The surface covered here is a patch where several helices and the loops beside them come together. It is mixed in character: greasy side chains lie next to acidic and basic ones, and some backbone is open to hydrogen bonding. It belongs to a Nuclear transport factor 2 family protein from Streptomyces, and the binder is a nanobody, a single antibody domain that reaches its target mainly through three loops, CDR1 to CDR3. Structures and outcomes alike were computed; nothing here was measured in an assay.

Target: MATADRFRAAVDNRDLAALDDLFTDDIRFYSPVKFAPFEGKPLVLGLFGVLLRTFEDFRYIGEYTGAAQTSGDGASAPSAVLLFRARAGGRDIHGIDLLHFDDDGRIKEFTVMVRPQSAVQALGEAVRSGLVADGLLPASADR

Starting nanobody, the first parent: QVQLQESGGGLVQPGGSLRLSCAASGTGLSIDGMGWYRQAPGKERELVASILVKRYLKYAESVEGRFTISRDNVKNTLYLQMNSLKPEDTAMYYCRDLLYDSWGQGTQVTVSS

Backbone model:
């Protein structure tokens, strides 16, 4: 599937315009730190701006393709799982990106799962700080 | 790596206008995420305005309706048009590349009553 290849290229190049083309308008992003998704393309693009500068030594190391039920409405959709390695907040990260595609091959759901717990915590704090810095989360929002 | 250079600051009376510019150069000609920040003496640096992928704009509440962010894609230059300036707008203004977390050196805006 060409969409996963295009997505990896956009990440490698920090190309938000390419991501804007690849995401559906109503994309849902499921982070490893909160159950409720980030919803809508403007917010998800802003989140990727933070993610792309937060991860260090980011690289994809594998891919699986198939079909899986979405988290939103449970419908079966074409999907890919992209395995990655990175660092953030001084911690090594093992992660996966689960992508669900719509009928046009755009990404409608993006789910990130990360191990270990200490890395999830470090990543969560780094991303929260970035969202505050970018005006996507209020500075007074308590932890 | 993107290199950023601000210009256009200065001294202006309340109610006046200024237009800040930020010239971007370096690796790659396309800049997908840029913002203007400001820091008044004794305060934290705060977001003033940002633009993502040439189309998603965000403004601080204190400047909405008075300031306009825009970008010239041919010149790779980010602008901040500042109208109806108030003494509280006095600060050092910084251009930032959100993707590479790069900052310019800043340009001073002073609004004297």
């Amino acid at each position: 599937m060409a969409t996963a290849d295009r997505f990896r290229a956009a990440v490698d190049n920090r190309d938000l315009a390419a991501l804007d083309d690849l995401f559906t308008d109503d994309i849902r992003f499921y982070s490893p730190v909160k159950f409720a998704p980030f919803e809508g393309k403007p917010l998800v693009l802003g989140l990727f701006g933070v993610l792309l500068r937060t991860f260090e030594d980011f690289r994809y190391i594998g891919e699986y393709t198939g079909a899986a039920q979405t988290s939103g409405d449970g419908a079966s959709a074409p999907s890919a799982v992209l395995l990655f390695r990175a660092r953030a907040g001084g911690r090594d990260i093992h992660g996966i990106d689960l992508l669900h595609f719509d009928d046009d091959g755009r990404i409608k759901e993006f789910t990130v799962m990360v191990r270990p717990q200490s890395a999830v915590q470090a990543l969560g704090e780094a991303v929260r700080s970035g969202l505050v810095a970018d005006g996507l989360l209020p500075a007074s929002a308590d932890r | 790596q993107v290199q950023l250079q601000e210009s256009g600051g200065g001294l202006v009376q309340p109610g006046g206008s200024l237009r800040l510019s930020c010239a971007a150069s370096g690796t790659g000609l396309s800049i997908d995420g840029m913002g203007w920040y400001r820091q008044a003496p004794g305060k934290e640096r705060e977001l003033v305005a940002s633009i993502l992928v040439k189309r998603y704009l965000k403004y601080a509440e204190s400047v909405e309706g008075r300031f306009t962010i825009s970008r010239d894609n041919v010149k790779n230059t980010l602008y901040l048009q500042m109208n109806s300036l108030k003494p509280e707008d006095t600060a050092m203004y910084y251009c930032r590349d959100l993707l590479y977390d790069s900052w310019g050196q800043g340009t001073q805006v002073t609004v004297s009553s």

Residues are numbered straight along each chain, not by an antibody scheme. Each mutant was compared with the parent, meaning the best design so far.

The first mutant carried two changes, p.Lys58Arg in CDR2 and p.Arg96Asn in CDR3. The side chain of Lys58 hydrogen-bonded to the backbone of the target's Gly135 and lay against that residue. Arg96 formed a salt bridge with the target's Asp134, though it also sat near the like-charged Arg53. Predicted affinity was far lower, and the parent stayed. The model could not place this mutant reliably, so there were no new contacts to read. Asparagine has no charge to offer Asp134, which may have contributed, but the two changes were not separated.

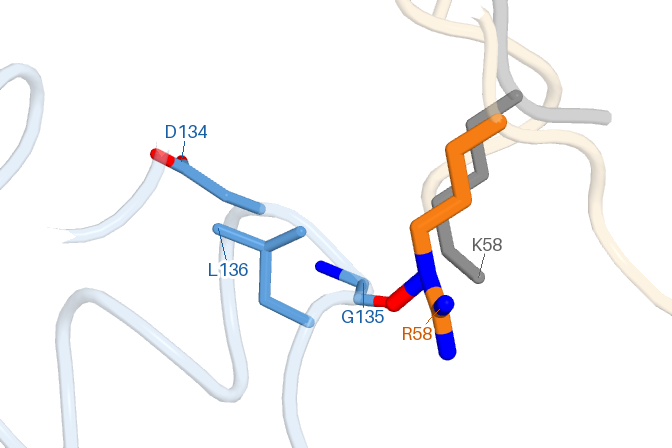
Close-up of p.Lys58Arg near the target's Asp134, Gly135 and Leu136, with the old side chain in gray, the new one in orange and target residues in blue. These views use one predicted model apiece and draw its polar contacts as dashes; the discussion ignores those that don't recur across predictions.

Next came p.Asp32Tyr in CDR1 with p.Tyr56Ser in CDR2. Asp32 used its side chain to hydrogen-bond to the backbone of the target's Leu16 and Ala17, despite the nearby negative charge of Asp15. Tyr56 hydrogen-bonded to the target's Asp20 and packed against Pro42 and Leu45. The pair was predicted to be very harmful, and the parent was kept. Again no trustworthy pose emerged. Serine is much smaller than tyrosine and probably could not fill the same space, but the share of each change is unknown.

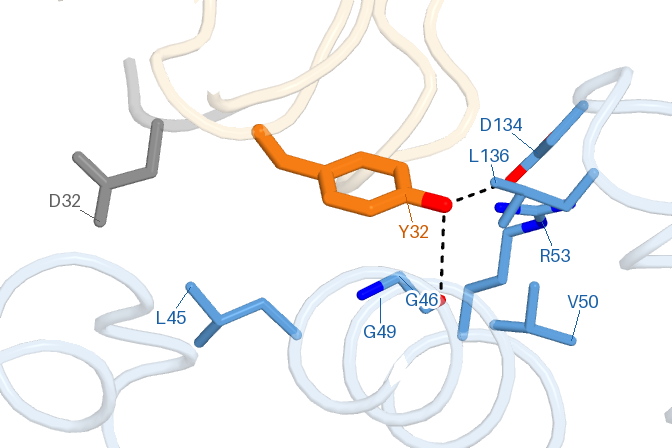
Close-up of p.Asp32Tyr, with the target's Leu45, Gly46, Gly49, Val50, Arg53, Asp134 and Leu136 drawn.

A single change in CDR3 followed, p.Asp101Ile. Asp101 rested against the target's Arg53. The mutant showed a plain predicted loss, so the parent remained. Ile101 still touched Arg53, so contact alone does not account for the result. A likely reason is charge: aspartate is negative and suits a positive arginine, while isoleucine is neutral and greasy.

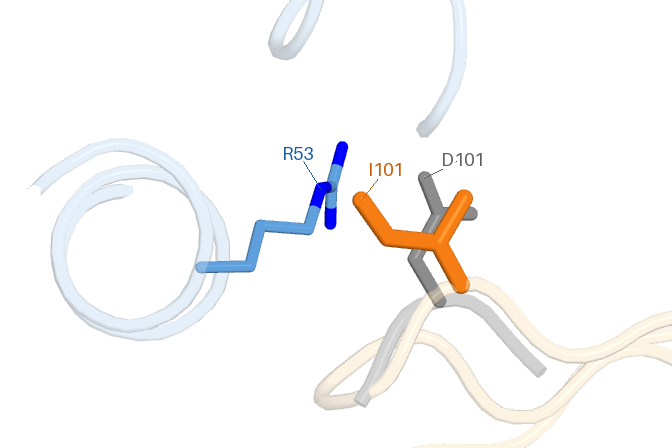
Close-up of p.Asp101Ile beside the target's Arg53.

The change p.Ile31Leu, in CDR1, swapped one greasy side chain for another of the same size. Ile31 had no steady contact with the target. Predicted affinity was higher, and this mutant became the parent. Leu31 made no steady contact either, so the contacts do not explain the gain.

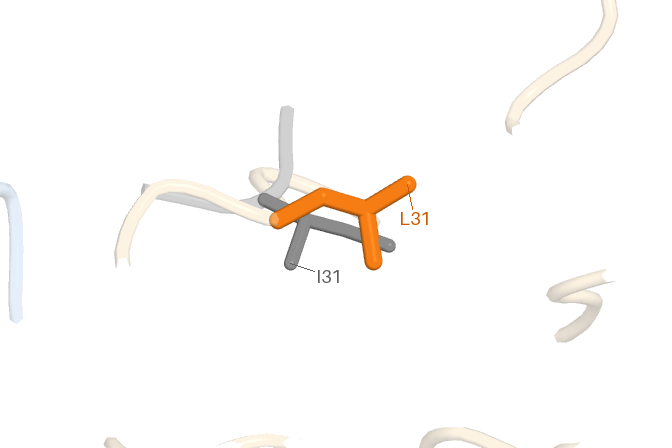
Close-up of p.Ile31Leu, with no target residue close enough to be drawn.

In CDR2, p.Arg55Lys replaced one positive side chain with another. Arg55 formed a salt bridge with the target's Asp20 and sat near the like-charged Lys41. The change was predicted to be harmless, neither helping nor hurting, and was not carried forward. Lys55 kept the salt bridge, while the binder's Val53 lost its packing on Asp20. Keeping the positive charge probably explains the small effect.

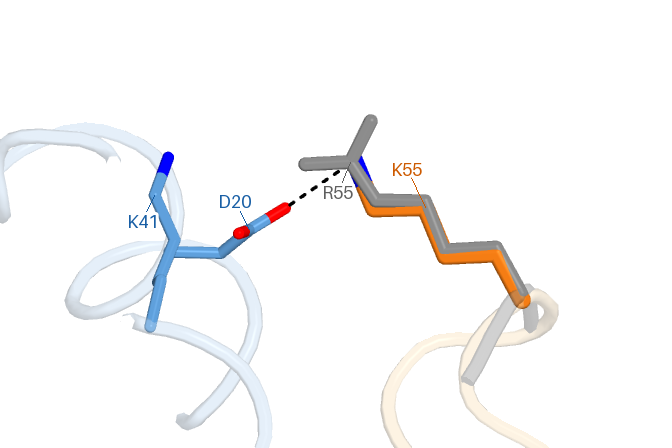
Close-up of p.Arg55Lys near the target's Asp20 and Lys41.

Another mutant combined p.Leu52Tyr in CDR2 with p.Leu99Gln in CDR3. Leu52 packed on the target's Leu45. Leu99 packed on the target's Leu16 and Gly49, and its own backbone hydrogen-bonded to Arg14. A large predicted loss followed, and the parent stood. With no dependable pose, only a guess is possible: polar glutamine may have been a poor match for the greasy Leu16. The bulkier tyrosine could equally have been at fault.

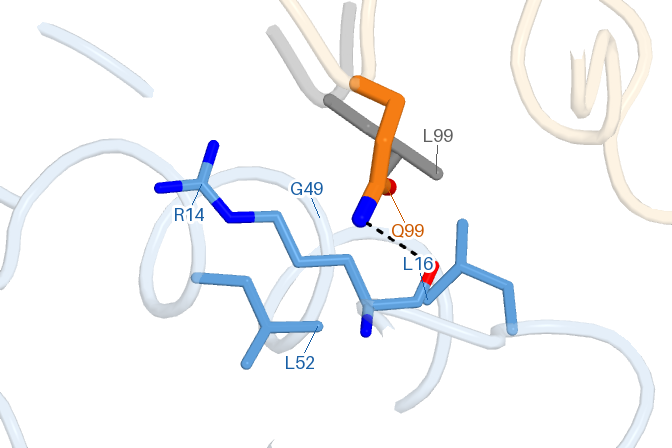
Close-up of p.Leu99Gln, with the target's Arg14, Leu16, Gly49 and Leu52 drawn.

Tyr56 was then changed alone, to valine: p.Tyr56Val. The tyrosine still held Asp20 by a hydrogen bond and packed on Pro42 and Leu45 of the target. Predicted affinity was lower, and the parent was retained. Val56 had no steady target contact. Elsewhere, the binder's Leu52 gained packing on the target's Leu16 and its Leu57 on Leu136, while Lys58 lost its hydrogen bond to Gly135. Valine is smaller and has no hydroxyl, so it probably could not replace what tyrosine did.

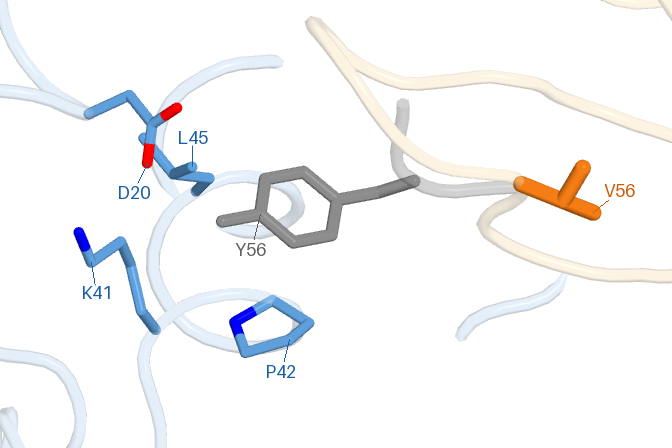
Close-up of p.Tyr56Val, with the target's Asp20, Lys41, Pro42 and Leu45 drawn.

In CDR3, p.Tyr100Gly removed a side chain that packed on the target's Arg14. The change was predicted to be harmful, and the parent did not move. Gly100 made no steady contact, the likely consequence of having no ring to lay against the arginine.

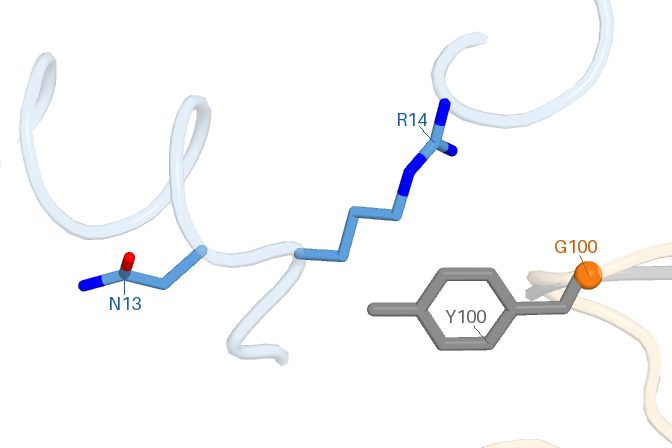
Close-up of p.Tyr100Gly near the target's Asn13 and Arg14.

A triple mutant joined p.Asp32Val, p.Val53Arg and p.Arg55His. In this parent Asp32 sat near the target's like-charged Asp15, Val53 packed on Leu16, Ala17 and Asp20, and Arg55 held its salt bridge with Asp20. Predicted affinity fell sharply, leaving the parent in place. No reliable pose was available. Large, charged arginine may have fitted badly where small valine met Leu16 and Ala17, though any of the three changes could have done the damage.

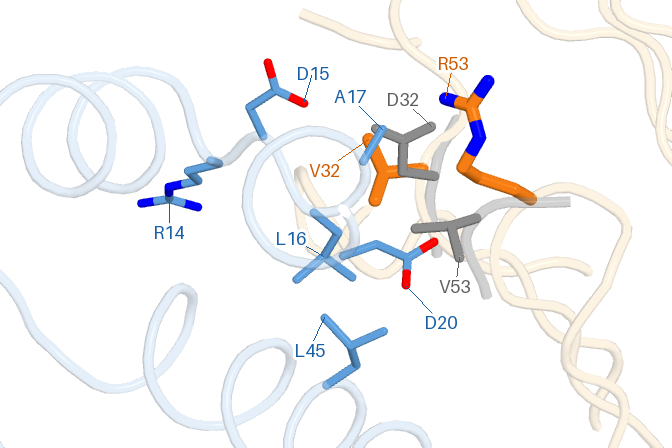
Close-up of p.Val53Arg and p.Asp32Val laid onto the earlier design's pose, with the target's Arg14, Asp15, Leu16, Ala17, Asp20 and Leu45 drawn.

Position 53 changed again in p.Val53Gly, paired with p.Tyr100Phe. Val53 and Tyr100 had the contacts already described. The result was a predicted loss, and the parent was kept. Gly53 only grazed Leu16, Ala17 and Asp20, whereas Phe100 still packed on Arg14. The binder's Lys54 gained packing on Ala17 and a backbone hydrogen bond to Asp20, and Asp32 also packed on Ala17, but Tyr56 lost its hydrogen bond to Asp20. The missing valine side chain is a reasonable suspect, not a proven one.

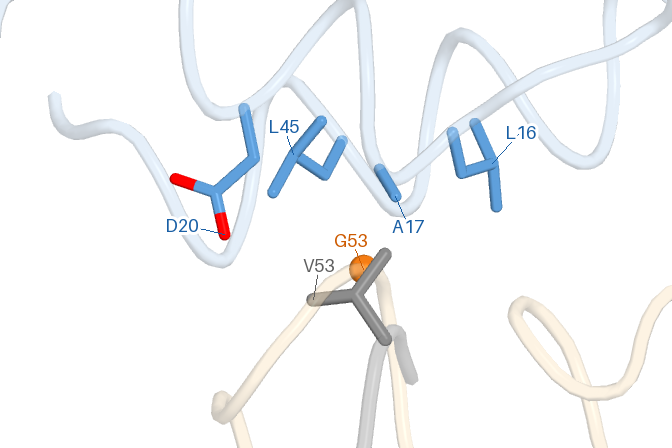
Close-up of p.Val53Gly, with the target's Leu16, Ala17, Asp20 and Leu45 drawn.

The change p.Leu98Pro affected a CDR3 residue whose own backbone hydrogen-bonded to the target's Arg53. Predicted affinity was lower, so the parent stayed. That hydrogen bond survived. Tyr37 lost its hydrogen bond to the backbone of Ala133 and Arg55 its salt bridge with Asp20, while Asp32, Leu47 and Leu52 gained packing on Leu16, Gly135 and Gly46. With contacts both lost and gained, the cause remained unclear.

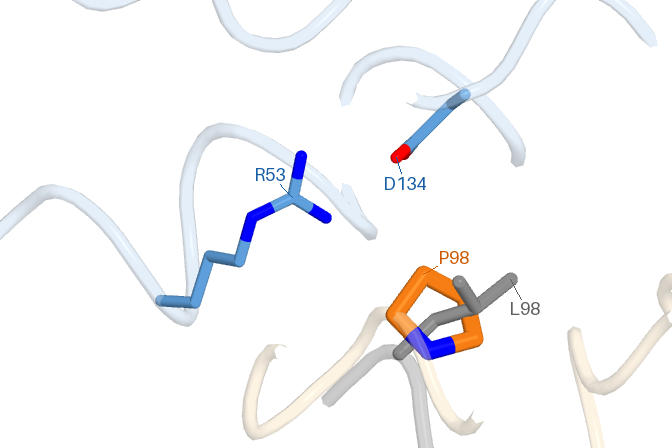
Close-up of p.Leu98Pro near the target's Arg53 and Asp134.

Three changes then came together: p.Arg55Lys, p.Lys58Asn and p.Leu98Ala. Their old residues held Asp20, Gly135 and Arg53, as before. The set was predicted to be helpful, and it became the parent. Lys55 had no steady contact this time, Asn58 only skimmed Gly135 and Leu136, and Ala98 kept the backbone hydrogen bond to Arg53. Asp32, Leu47 and Leu52 gained packing on Leu16, Gly135 and Gly46. Asp32 was no longer close to Asp15, Tyr56 lost its hydrogen bond to Asp20, and Asp101 its packing on Arg53. These contacts do not clearly explain the gain, which belongs to the set.

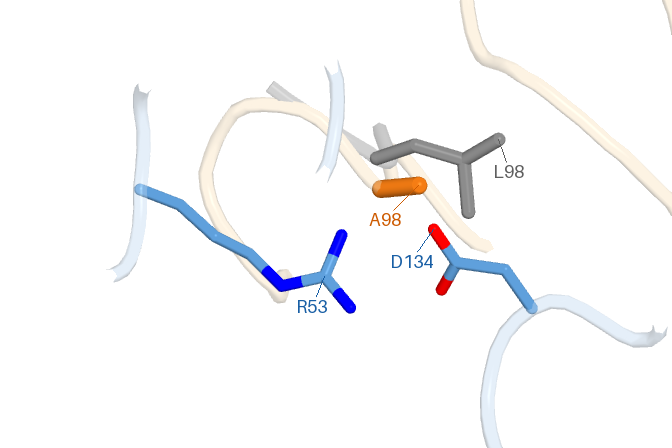
Close-up of p.Leu98Ala near the target's Arg53 and Asp134.

The next mutant combined p.Ser30Arg in CDR1 with p.Leu52Ile in CDR2. Ser30 had touched nothing steadily; Leu52 packed on the target's Leu45 and Gly46. There was a predicted gain, and the parent was replaced. Arg30 formed a salt bridge with Asp15, packed on it, and hydrogen-bonded to the backbone of Asn13. Ile52 kept its predecessor's contacts, and Tyr56 regained its hydrogen bond to Asp20. Opposite charges meeting at Asp15 offer a likely reason, though the changes were not tested apart.

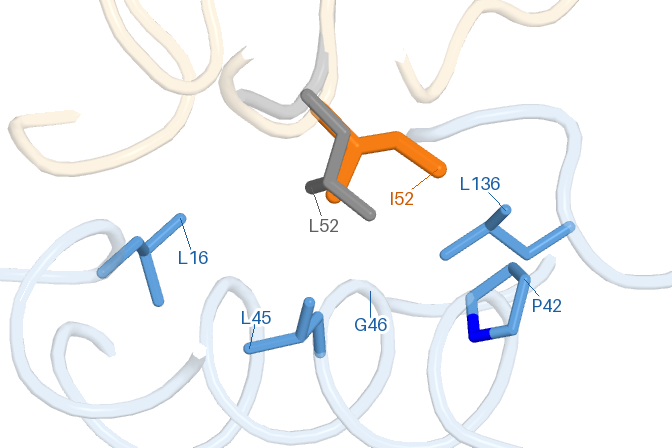
Close-up of p.Leu52Ile, with the target's Leu16, Pro42, Leu45, Gly46 and Leu136 drawn.

Arg30 was changed in turn, in p.Arg30His with p.Lys54Arg and p.Tyr100Phe. Lys54 now formed salt bridges with the target's Asp20 and Asp21 and packed on Ala17 and Asp20; Tyr100 packed on Arg14. Predicted affinity was essentially unchanged, and the parent stayed. His30 came only loosely near Asn13, and Phe100 near Arg14. Arg54 kept Lys54's contacts and added a hydrogen bond to the backbone of Ala17, which may have offset the losses.

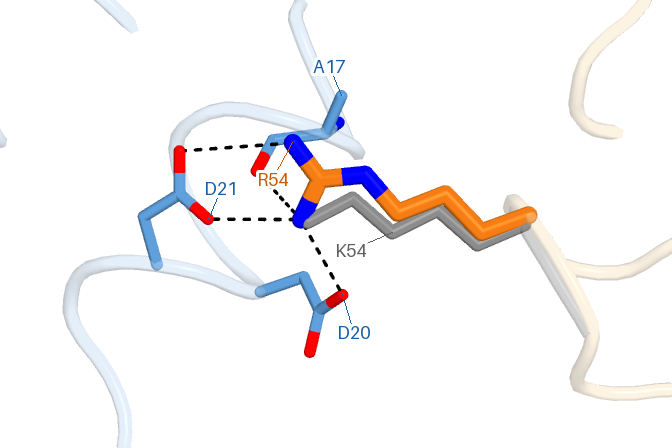
Close-up of p.Lys54Arg near the target's Ala17, Asp20 and Asp21.

Another triple mutant held p.Arg30Tyr, p.Tyr56Arg and p.Leu99Asn. Arg30 bridged to Asp15, Tyr56 bonded to Asp20 and packed around Lys41, Pro42 and Leu45, and Leu99 packed on Leu16 and Gly49. The combination was predicted to be severely harmful, and the parent was kept. No pose could be trusted. Placing a positive arginine near Lys41 may have hurt, but the blame cannot be divided.

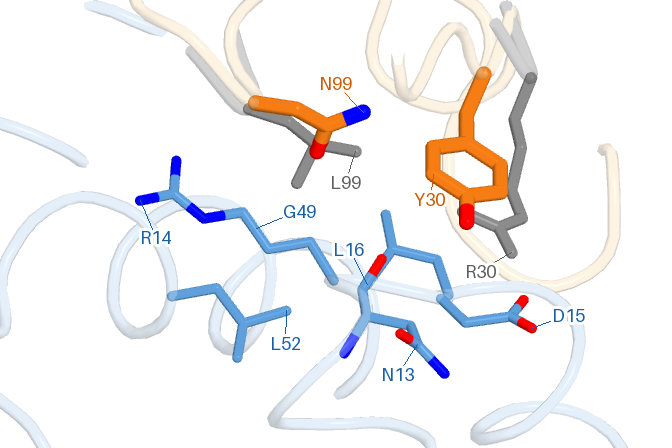
Close-up of p.Leu99Asn and p.Arg30Tyr laid onto the earlier design's pose, with the target's Asn13, Arg14, Asp15, Leu16, Gly49 and Leu52 drawn.

Then p.Gly33Ser in CDR1 was joined with p.Leu99Ile in CDR3. Gly33 had no steady contact, and Leu99 was as just described. Predicted affinity was higher, and this mutant became the parent. Ser33 merely brushed Leu16. Ile99 packed on Arg14 as well as Leu16 and Gly49. Asp32 again hydrogen-bonded to the backbone of Leu16 and Ala17, and Tyr37 to that of Ala133, while Ile52, Val53 and Lys54 each lost a packing contact. Ile99 stayed greasy, which probably suited Leu16, but the gain belongs to the pair.

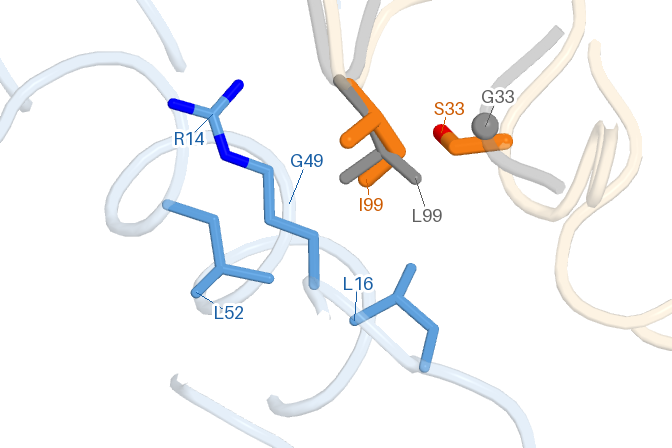
Close-up of p.Leu99Ile and p.Gly33Ser, with the target's Arg14, Leu16, Gly49 and Leu52 drawn.

That last mutant was the best overall, with predicted affinity far higher than the starting design's.

Best design: QVQLQESGGGLVQPGGSLRLSCAASGTGLRLDSMGWYRQAPGKERELVASIIVKKYLNYAESVEGRFTISRDNVKNTLYLQMNSLKPEDTAMYYCRDAIYDSWGQGTQVTVSS

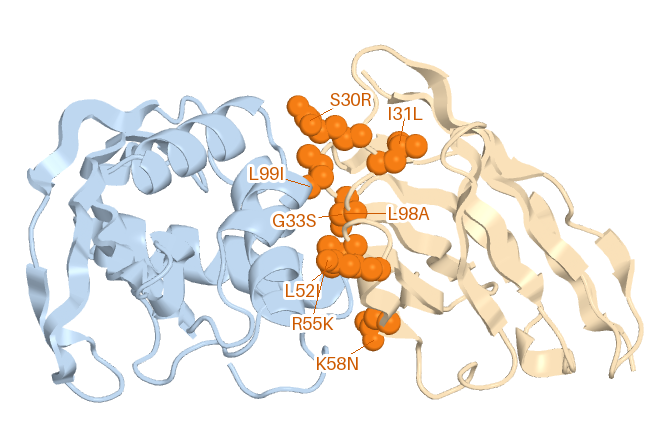
The whole final complex, with the target in pale blue, the binder in pale orange and the side chains that differ from the start as orange spheres.

What, then, did this target want, as far as the predictions go? The clearest lessons came from single changes. They favored tyrosine at 56, to hydrogen-bond with Asp20 and pack on Pro42 and Leu45; a side chain with a ring at 100, to lie on Arg14; and aspartate rather than isoleucine at 101, near Arg53. At 55, lysine served as well as arginine.

Other lessons are less certain, because the changes came in groups. The predictions favored a greasy leucine or isoleucine at 99, and valine at 53, against Leu16 and its neighbors. They favored keeping Asp32 for its hydrogen bonds to the backbone of Leu16 and Ala17, and Arg96 for its salt bridge with Asp134. A positive side chain at 30 could pair with Asp15, although histidine there, in company, cost nothing overall. At 98, alanine was accepted within a helpful set, while proline alone was harmful.

The predictions therefore advise against shrinking Tyr56, stripping the ring from 100, or putting proline at 98. They also urge caution with polar side chains at 99 and with glycine or arginine at 53.